# Shaping a nanobody against a Niabella excisionase

A phenylalanine sits in a helix near the end of our target, an excisionase from Niabella, offering a flat, oily ring. Elsewhere the site has short strands and loops bearing both acidic and basic side chains. What should a nanobody bring to such a surface?

Target sequence: MNPAKPYTLVMIPAEEWQALKDQLQQIREELRHQREQYKEPGITADYILASVFMKAVDIKKSKLYELIAENKIKTVKKSRHLYVLATEVKRYFTDPDIR

Starting nanobody: QVQLQESGGGLVQAGGSLRLSCAASGNTSSIFKMGWYRQAPGKERELVASILLETATRYADSVKGRFTISRDNAKNTVYLQMNSLKPEDTAVYYCAALRLVPSPYGPSVLSASEYWGQGTQVTVSS

Predicted complex (target, then binder):
């Protein structure tokens, strides 16, 4: 029993990728239910806060801004907040040029 | 509300092995990342290993090839198998979990809550 060793590039097999997508969809549905308790319409969560992205991929702010400055991740700045397209978490793991 | 409980720490001779466990309880349905961090006296807390969902793993360079993170989703438990331990691995090891939550900034944005265990001491003697 030999789990995958850590690399600067992490490869995700197709079936494990599908499990990640399914779990993200389950989380989206749970959040939709919670928002209905607060009388909000259903949601499709296309973005995560930049702080969530940093925690998800274990980087600090300086690396985040490096990635943004090099146009290596897709972000949206709105009002006072920076958002990262949620699919960028997957791309960070699968695209060797992003790191 | 998520509670994390670490176990498995202790004193071990250099070259030995330990296995840490972290059991998550409470509102665990939207936890998407769990990980191990460590803090030695006088140093900042650093990532040791993390697992995104049950598939994507990351390791600190100093532990690659020696430590292995794994997750049992049925038990909401993450494990850290530590082999070939060195005195520099001596630290308090903390389990952490990242749970996705609704954002106050609109329906298309997720936020997260971060949860930490109390820590378990690992001491590696020469």
């Amino acid at each position: 029993m030999n789990p995958a060793k850590p690399y600067t590039l992490v490869m995700i097999p197709a079936e494990e990728w599908q499990a990640l997508k399914d779990q993200l969809q389950q989380i989206r549905e749970e959040l939709r239910h919670q928002r209905e308790q607060y009388k909000e319409p259903g949601i499709t969560a296309d973005y995560i806060l930049a702080s969530v992205f940093m925690k998800a991929v274990d980087i600090k702010k300086s690396k985040l801004y490096e990635l943004i400055a090099e146009n290596k991740i897709k972000t949206v700045k709105k009002s006072r907040h920076l958002y990262v397209l949620a699919t960028e978490v997957k791309r960070y793991f699968t695209d060797p040029d992003i790191r | 509300q998520v509670q994390l409980q670490e176990s498995g720490g202790g004193l071990v001779q250099a070259g030995g092995s330990l296995r840490l466990s972290c059991a998550a309880s409470g509102n665990t349905s939207s936890i998407f990342k769990m990980g191990w961090y460590r803090q030695a006296p006088g140093k900042e807390r650093e990532l040791v290993a993390s697992i995104l969902l049950e598939t994507a793993t990351r390791y600190a360079d100093s532990v690659k090839g020696r430590f292995t993170i794994s997750r049992d989703n049925a038990k909401n438990t993450v494990y850290l198998q530590m082999n070939s331990l060195k005195p520099e691995d001596t630290a308090v090891y903390y389990c952490a979990a990242l749970r996705l939550v609704p954002s106050p900034y609109g329906p298309s944005v997720l936020s997260a809550s971060e949860y930490w265990g109390q820590g378990t001491q690992v001491t590696v003697s020469s």

Every structure and outcome here comes from computation, with nothing measured. Nanobody residues are numbered sequentially, without an antibody scheme. Each mutant is built on and compared with the best design so far, called the template. The first template is the starting nanobody, which has no reliable modelled pose.

## 1. S103I

Does S103I make the predicted association less stable? Yes, it does. A small polar side chain in the binder's CDR3 becomes branched and oily, but neither version settles on the target, so there are no contacts to explain the drop.

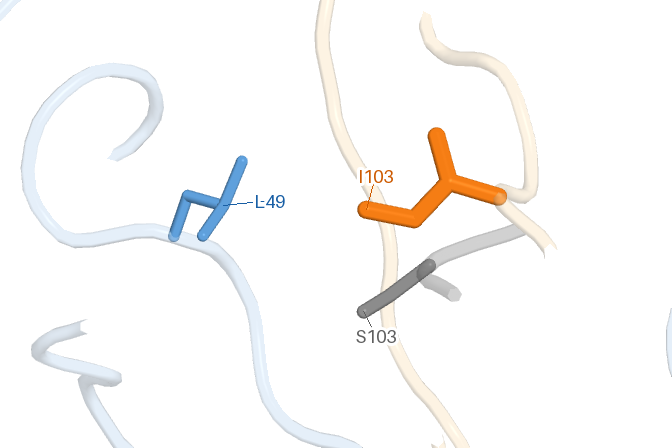
S103I near target L49, with the old side chain gray, the new one orange and target residues blue. The close-ups each come from a single predicted structure, whose polar contacts are dashed; the text goes by what most predictions agree on, which may be fewer bonds.

## 2. S103R

Would S103R bind more weakly than the template, or more strongly? More weakly, the prediction says. The same CDR3 position now holds a long, positive side chain, and the pose remains uncertain. Serine stays.

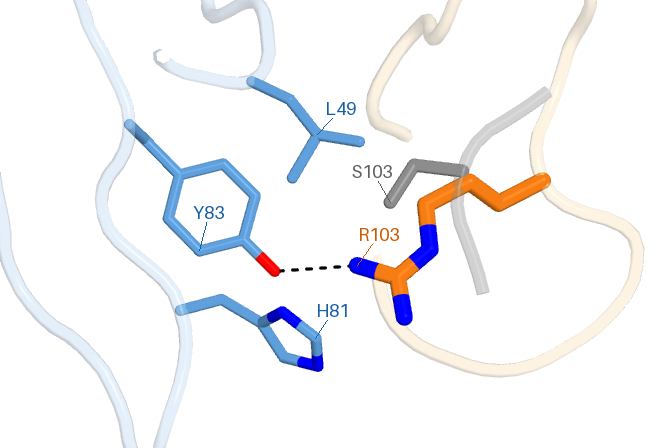
S103R near target L49, H81 and Y83, with the old binder laid onto the new pose.

## 3. P102F + S111K

How does P102F + S111K alter predicted recognition of the target? Recognition worsens. CDR3 trades a rigid proline for an aromatic ring and gains a positive charge. With no dependable pose before or after, neither mutation can be singled out.

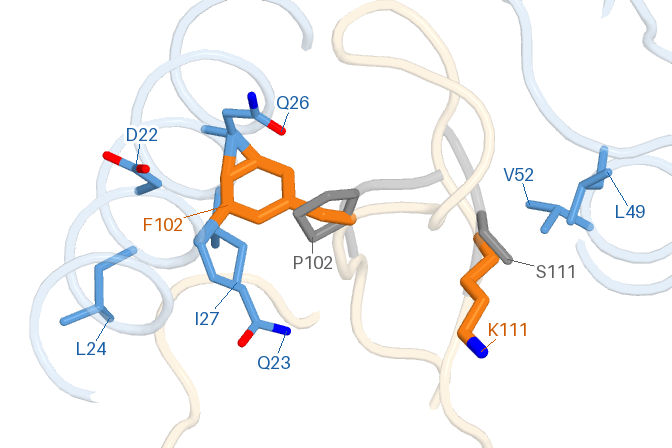
P102F + S111K with target residues including L24, I27, L49 and V52.

## 4. R58W + L110I

Suppose you are choosing a mutant to order: is R58W + L110I expected to bind better or worse? Worse. A bulky tryptophan replaces a CDR2 arginine, and a CDR3 leucine gives way to its isomer. The binder still finds no clear placement, so the cause is unknown.

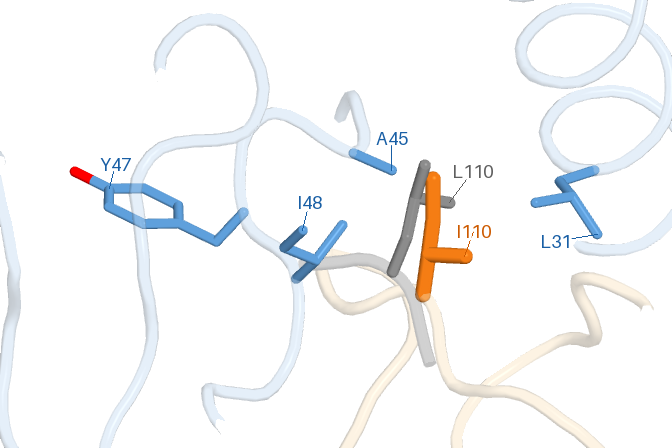
L110I near target L31, A45, Y47 and I48.

## 5. S30N + R58N

In brief, what does S30N + R58N do to predicted binding? It improves it greatly, and this mutant becomes the template.

A credible pose now appears. Binder N58, in CDR2, rests against the helical phenylalanine, target F93, while binder N30, in CDR1, makes no lasting contact. A compact, neutral side chain may fit beside that ring more easily than arginine, but the two mutations arrive together and neither can take the credit.

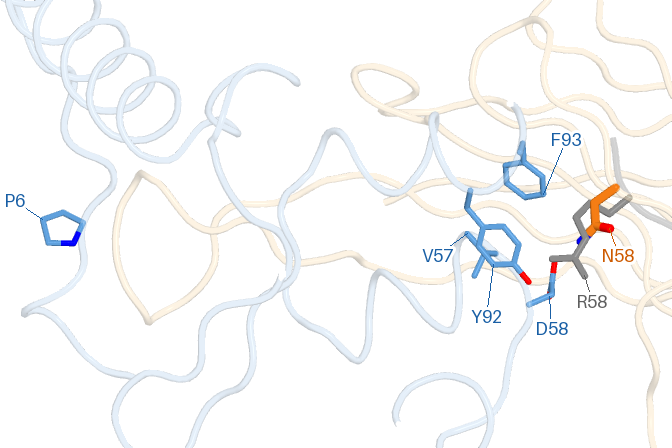
R58N among target V57, D58, Y92 and F93.

## 6. F32L + E54D

Is the modelled complex less stable with F32L + E54D? No, it becomes more stable, and both mutations join the template.

In CDR1, binder F32 lay against target A56, which the smaller L32 only grazes. Binder position 54, in CDR2, has no steady partner with either acid. The pose shifts, so shorter side chains may let the binder seat itself better, though the contacts themselves do not explain the gain.

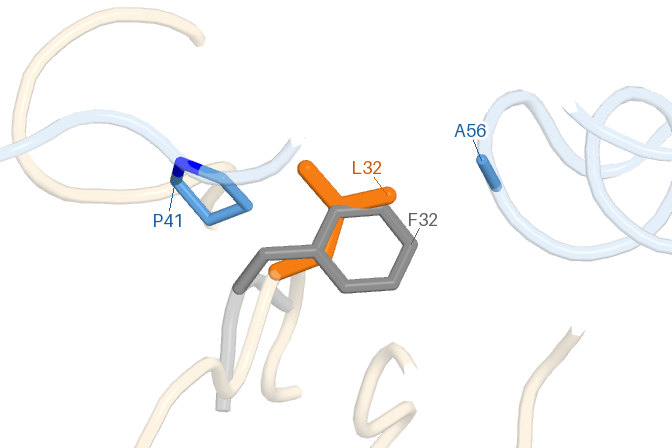
F32L near target P41 and A56, with the old binder laid onto the new pose.

## 7. V109F + E114Y

Should we expect V109F + E114Y to hold the target more weakly or more strongly? More weakly, most likely.

Both mutations are in CDR3. Binder V109 nestled against target Y47, L49 and Y83; phenylalanine keeps the tyrosines but exchanges L49 for K78. Binder Y114 still lies against target K55, without glutamate's complementary charge.

The pose moves. Binder N58 leaves target F93 and hydrogen-bonds to target D58, which binder Y37 releases, while binder Y105 reaches target K78 and S79. Extra bulk may be displacing the loop, though either ring could be responsible.

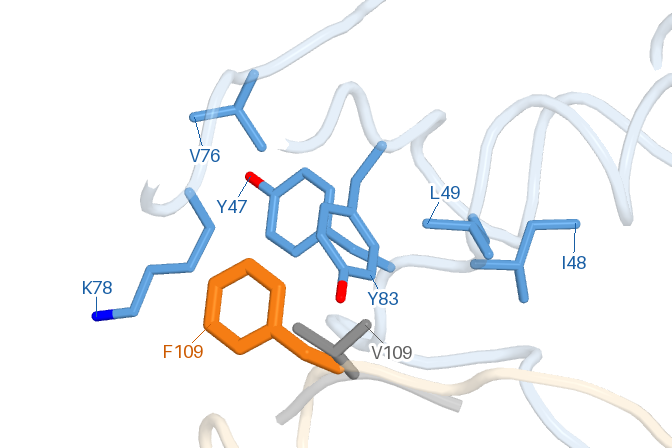
V109F among target Y47, L49, K78 and Y83.

## 8. S50K + L98Y

What happens to modelled recognition with S50K + L98Y? It deteriorates sharply, and the binder loses its defined pose.

Binder S50, in CDR2, only brushed target D58, while binder L98, in CDR3, fitted against target K55 and A56. A lysine near an aspartate looks attractive on paper, but both replacements are larger, and crowding by either is a plausible cause.

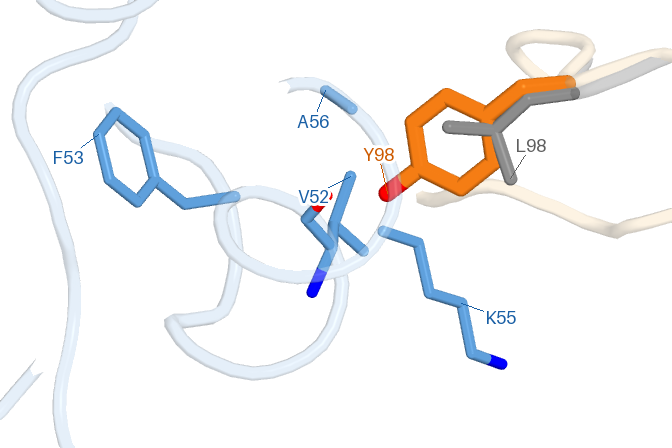
L98Y near target V52, F53, K55 and A56, with the mutant laid onto the earlier design's pose.

## 9. N30Q + S111E

If you ordered N30Q + S111E, should you expect better or worse binding? Far worse, with no trustworthy pose remaining.

In the template, binder N30 skims target P41, and binder S111 lightly touches target L49 and V52. Both mutations lengthen the side chain, and one adds a negative charge. Such faint contacts do not account for so large a loss.

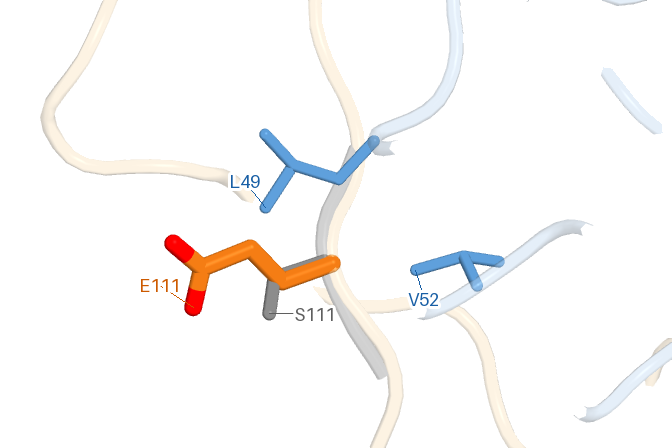
S111E beside target L49 and V52.

## 10. N58I + L100F

And the predicted effect of N58I + L100F? It impairs binding.

Binder I58 keeps target F93 and adds Y92 and R99. In CDR3, binder L100 scarcely reached target P41 and V52, whereas F100 presses on both and on I48. Binder E44 also gains a salt bridge to target K60, and binder L52 meets target K90. These gains leave the decline unexplained: a busier interface is not necessarily a better one.

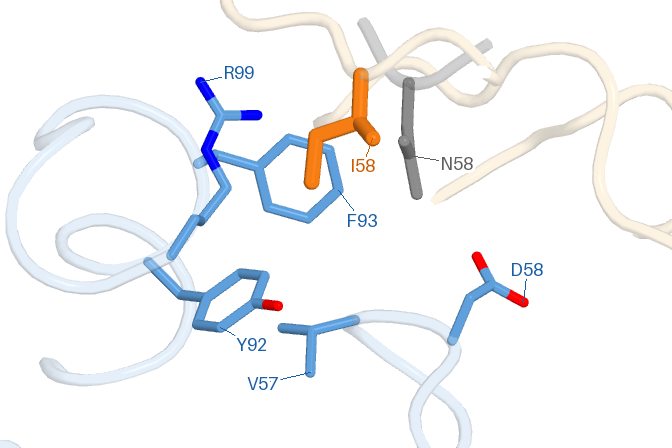
N58I among target V57, D58, Y92, F93 and R99.

## 11. K33F + L110Y

Does K33F + L110Y loosen the computed association? Yes, severely, and the pose is no longer dependable.

Binder K33, in CDR1, formed a salt bridge with target D58, hydrogen-bonded to the backbone of target K55 and leaned on A56. Phenylalanine can supply neither polar interaction. Binder L110, in CDR3, sat against target A45 and paired its backbone with target Y47 and L49. This mutant alone cannot tell us which change matters more.

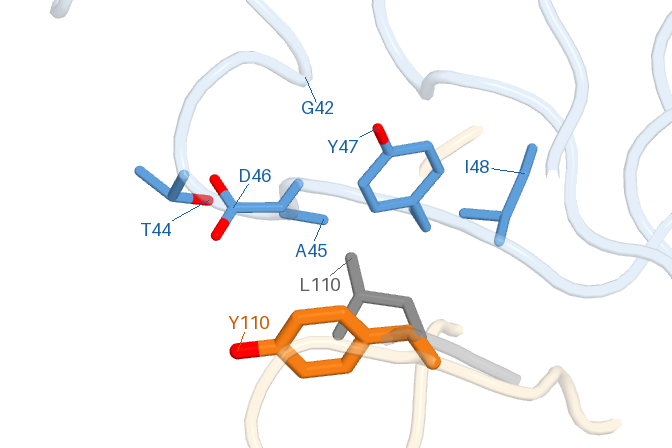
L110Y near target A45, D46, Y47 and I48.

## 12. L110Y

Would L110Y by itself bind more weakly or more strongly? More weakly, according to the model.

Binder Y110 retains the contact with target A45 and the backbone pairing. Binder S108 now touches target D46, but binder V109 loses target Y47, so the larger ring may disturb its neighbours. Because the pose survives here, the previous collapse probably owes much to removing binder K33.

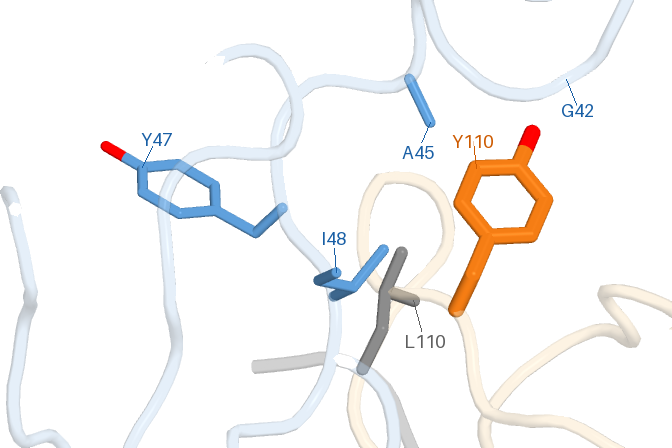
L110Y near target G42, A45, Y47 and I48.

## 13. S111D

How does S111D change the way the binder is predicted to recognise its target? Recognition improves, and the mutation enters the template.

Where serine only skirted target L49 and V52, binder D111 settles against L49. Farther off, binder N30 and P102 close onto target I43, with N30 also hydrogen-bonding to its backbone. The aspartate forms no salt bridge with the target, so the benefit may come from how it seats CDR3. Glutamate here fared badly alongside N30Q, which cautions against assuming any acid will do.

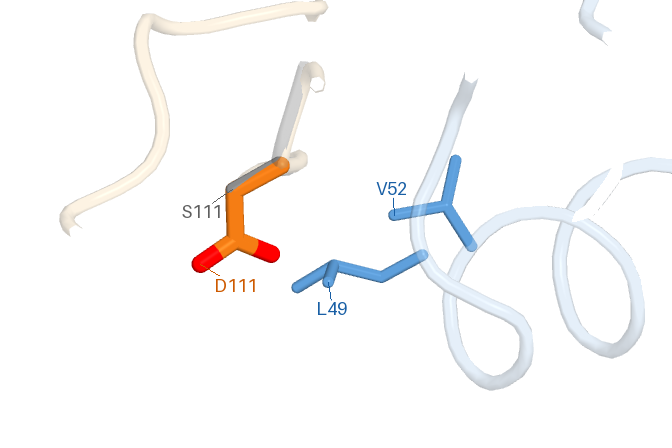
S111D beside target L49 and V52.

## 14. S108N

Thinking of ordering S108N: better or worse binding? Neither; the prediction is about the same, so the template keeps serine.

Binder S108, in CDR3, paired backbone to backbone with target D46 and Y47. Asparagine preserves the Y47 link and both hydrogen-bonds to and lies against D46, while binder R99 gains a salt bridge to target E40. However, binder N30 loses its hydrogen bond to target I43, P102 leaves that residue, and V109 leaves target Y47. The gains and losses appear to cancel.

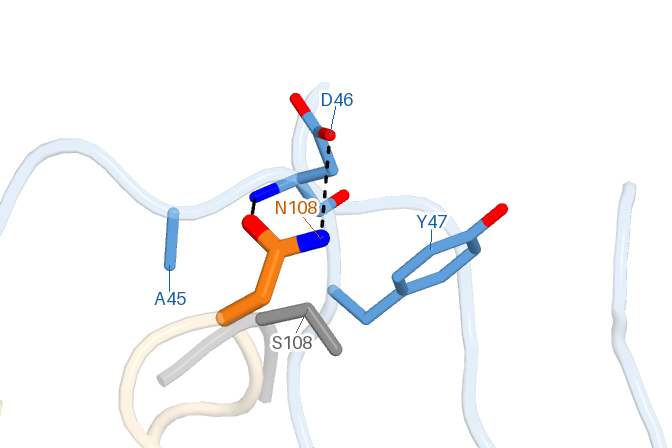
S108N near target A45, D46 and Y47.

## 15. V109L + A112G

In short, V109L + A112G and predicted binding? Binding suffers.

Binder L109 keeps target Y47 and Y83 but swaps I48 and L49 for K78, much as phenylalanine did. Nearby in CDR3, binder A112 rested on target V52, which glycine hardly reaches.

The pose shifts, pulling binder N30 off target I43 and loosening binder Y37 against target D58. New hydrogen bonds, from binder S50 to target D58 and binder S103 to target Y83, do not compensate. Valine may simply be the better size at 109, although it is never changed alone.

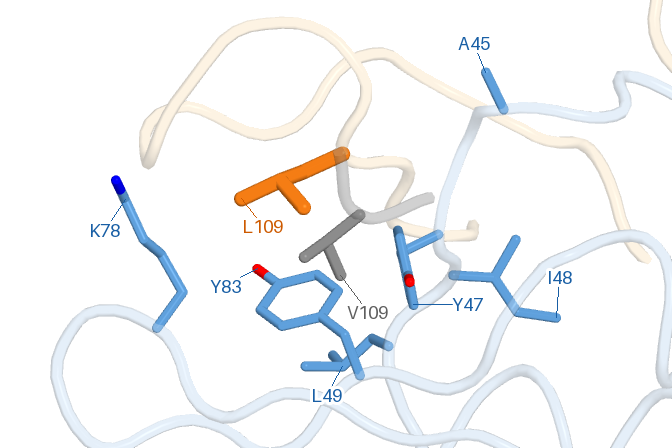
V109L among target Y47, I48, L49, K78 and Y83.

## 16. L110Y

With D111 in the template, does L110Y make the modelled association less stable? Yes, it does here too.

Binder L110 now lies against target I43 and A45, and tyrosine abandons both for D46. The backbone pairing persists, but the pose shifts and binder N30 and P102 lose hold of target I43. Both templates suggest that leucine suits this spot better than a large ring.

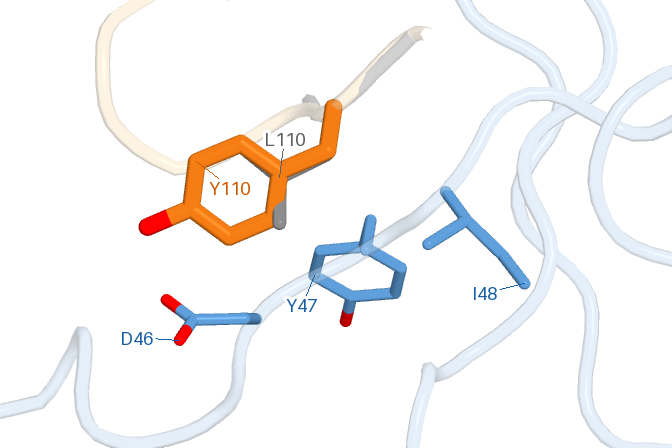
L110Y near target D46, Y47 and I48, with the old binder laid onto the new pose.

## 17. T57V

Is T57V expected to bind more weakly or more strongly? Probably neither; the two are roughly equal, and the template is unchanged.

In CDR2, threonine and valine alike make only glancing contact with target F93, so replacing a hydroxyl with a methyl seems to matter little. Binder P102 slips off target I43 without an evident cost.

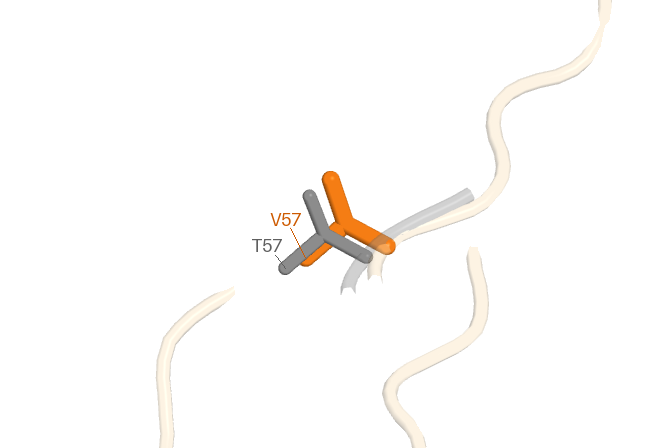
T57V, with no target residue close enough to be drawn.

## What this target wants

The best design overall is mutant 13, carrying S30N + F32L + E54D + R58N + S111D. It is predicted to bind far better than the start, with moderate confidence in the modelled interface.

Final nanobody: QVQLQESGGGLVQAGGSLRLSCAASGNTSNILKMGWYRQAPGKERELVASILLDTATNYADSVKGRFTISRDNAKNTVYLQMNSLKPEDTAVYYCAALRLVPSPYGPSVLDASEYWGQGTQVTVSS

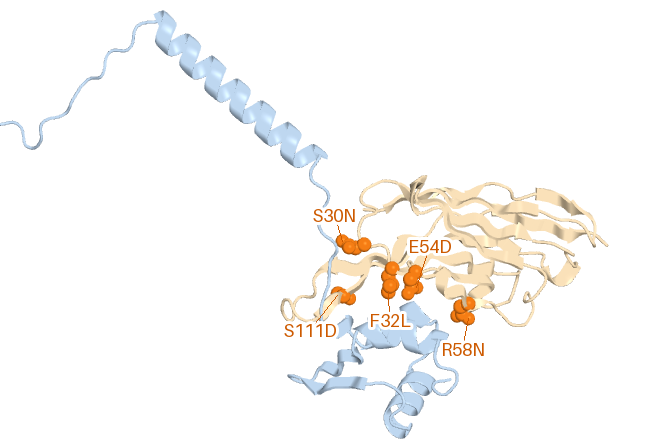
The final complex, with the target pale blue, the binder pale orange and side chains that differ from the start as orange spheres.

The predictions favor a CDR3 that runs along the target's strand, with binder S108 and L110 pairing their backbones across target D46, Y47 and L49. Modest aliphatic side chains suit this stretch: binder V109 against target Y47, I48, L49 and Y83, and binder L110 against target I43 and A45. Binder D111 and Y105 also cover target L49.

Around target K55 and D58, the models favor complementary polar groups. Binder K33 forms a salt bridge with D58, binder Y37 hydrogen-bonds to it, and binder E114 pairs with K55. Binder L98 and A112 supply compact packing on the adjoining helix.

At the edges, binder L52, A56 and N58 gather around target F93, while binder S29 and N30 hydrogen-bond to the loop bearing target E40 and I43. Small polar residues appear sufficient at binder positions 30 and 58.

The predictions argue against tyrosine at binder 110 and, less directly, against removing K33 or enlarging V109. Every mutant that introduces an aromatic ring fares worse, though most carry a second mutation, so avoid adding bulk merely to make more contact.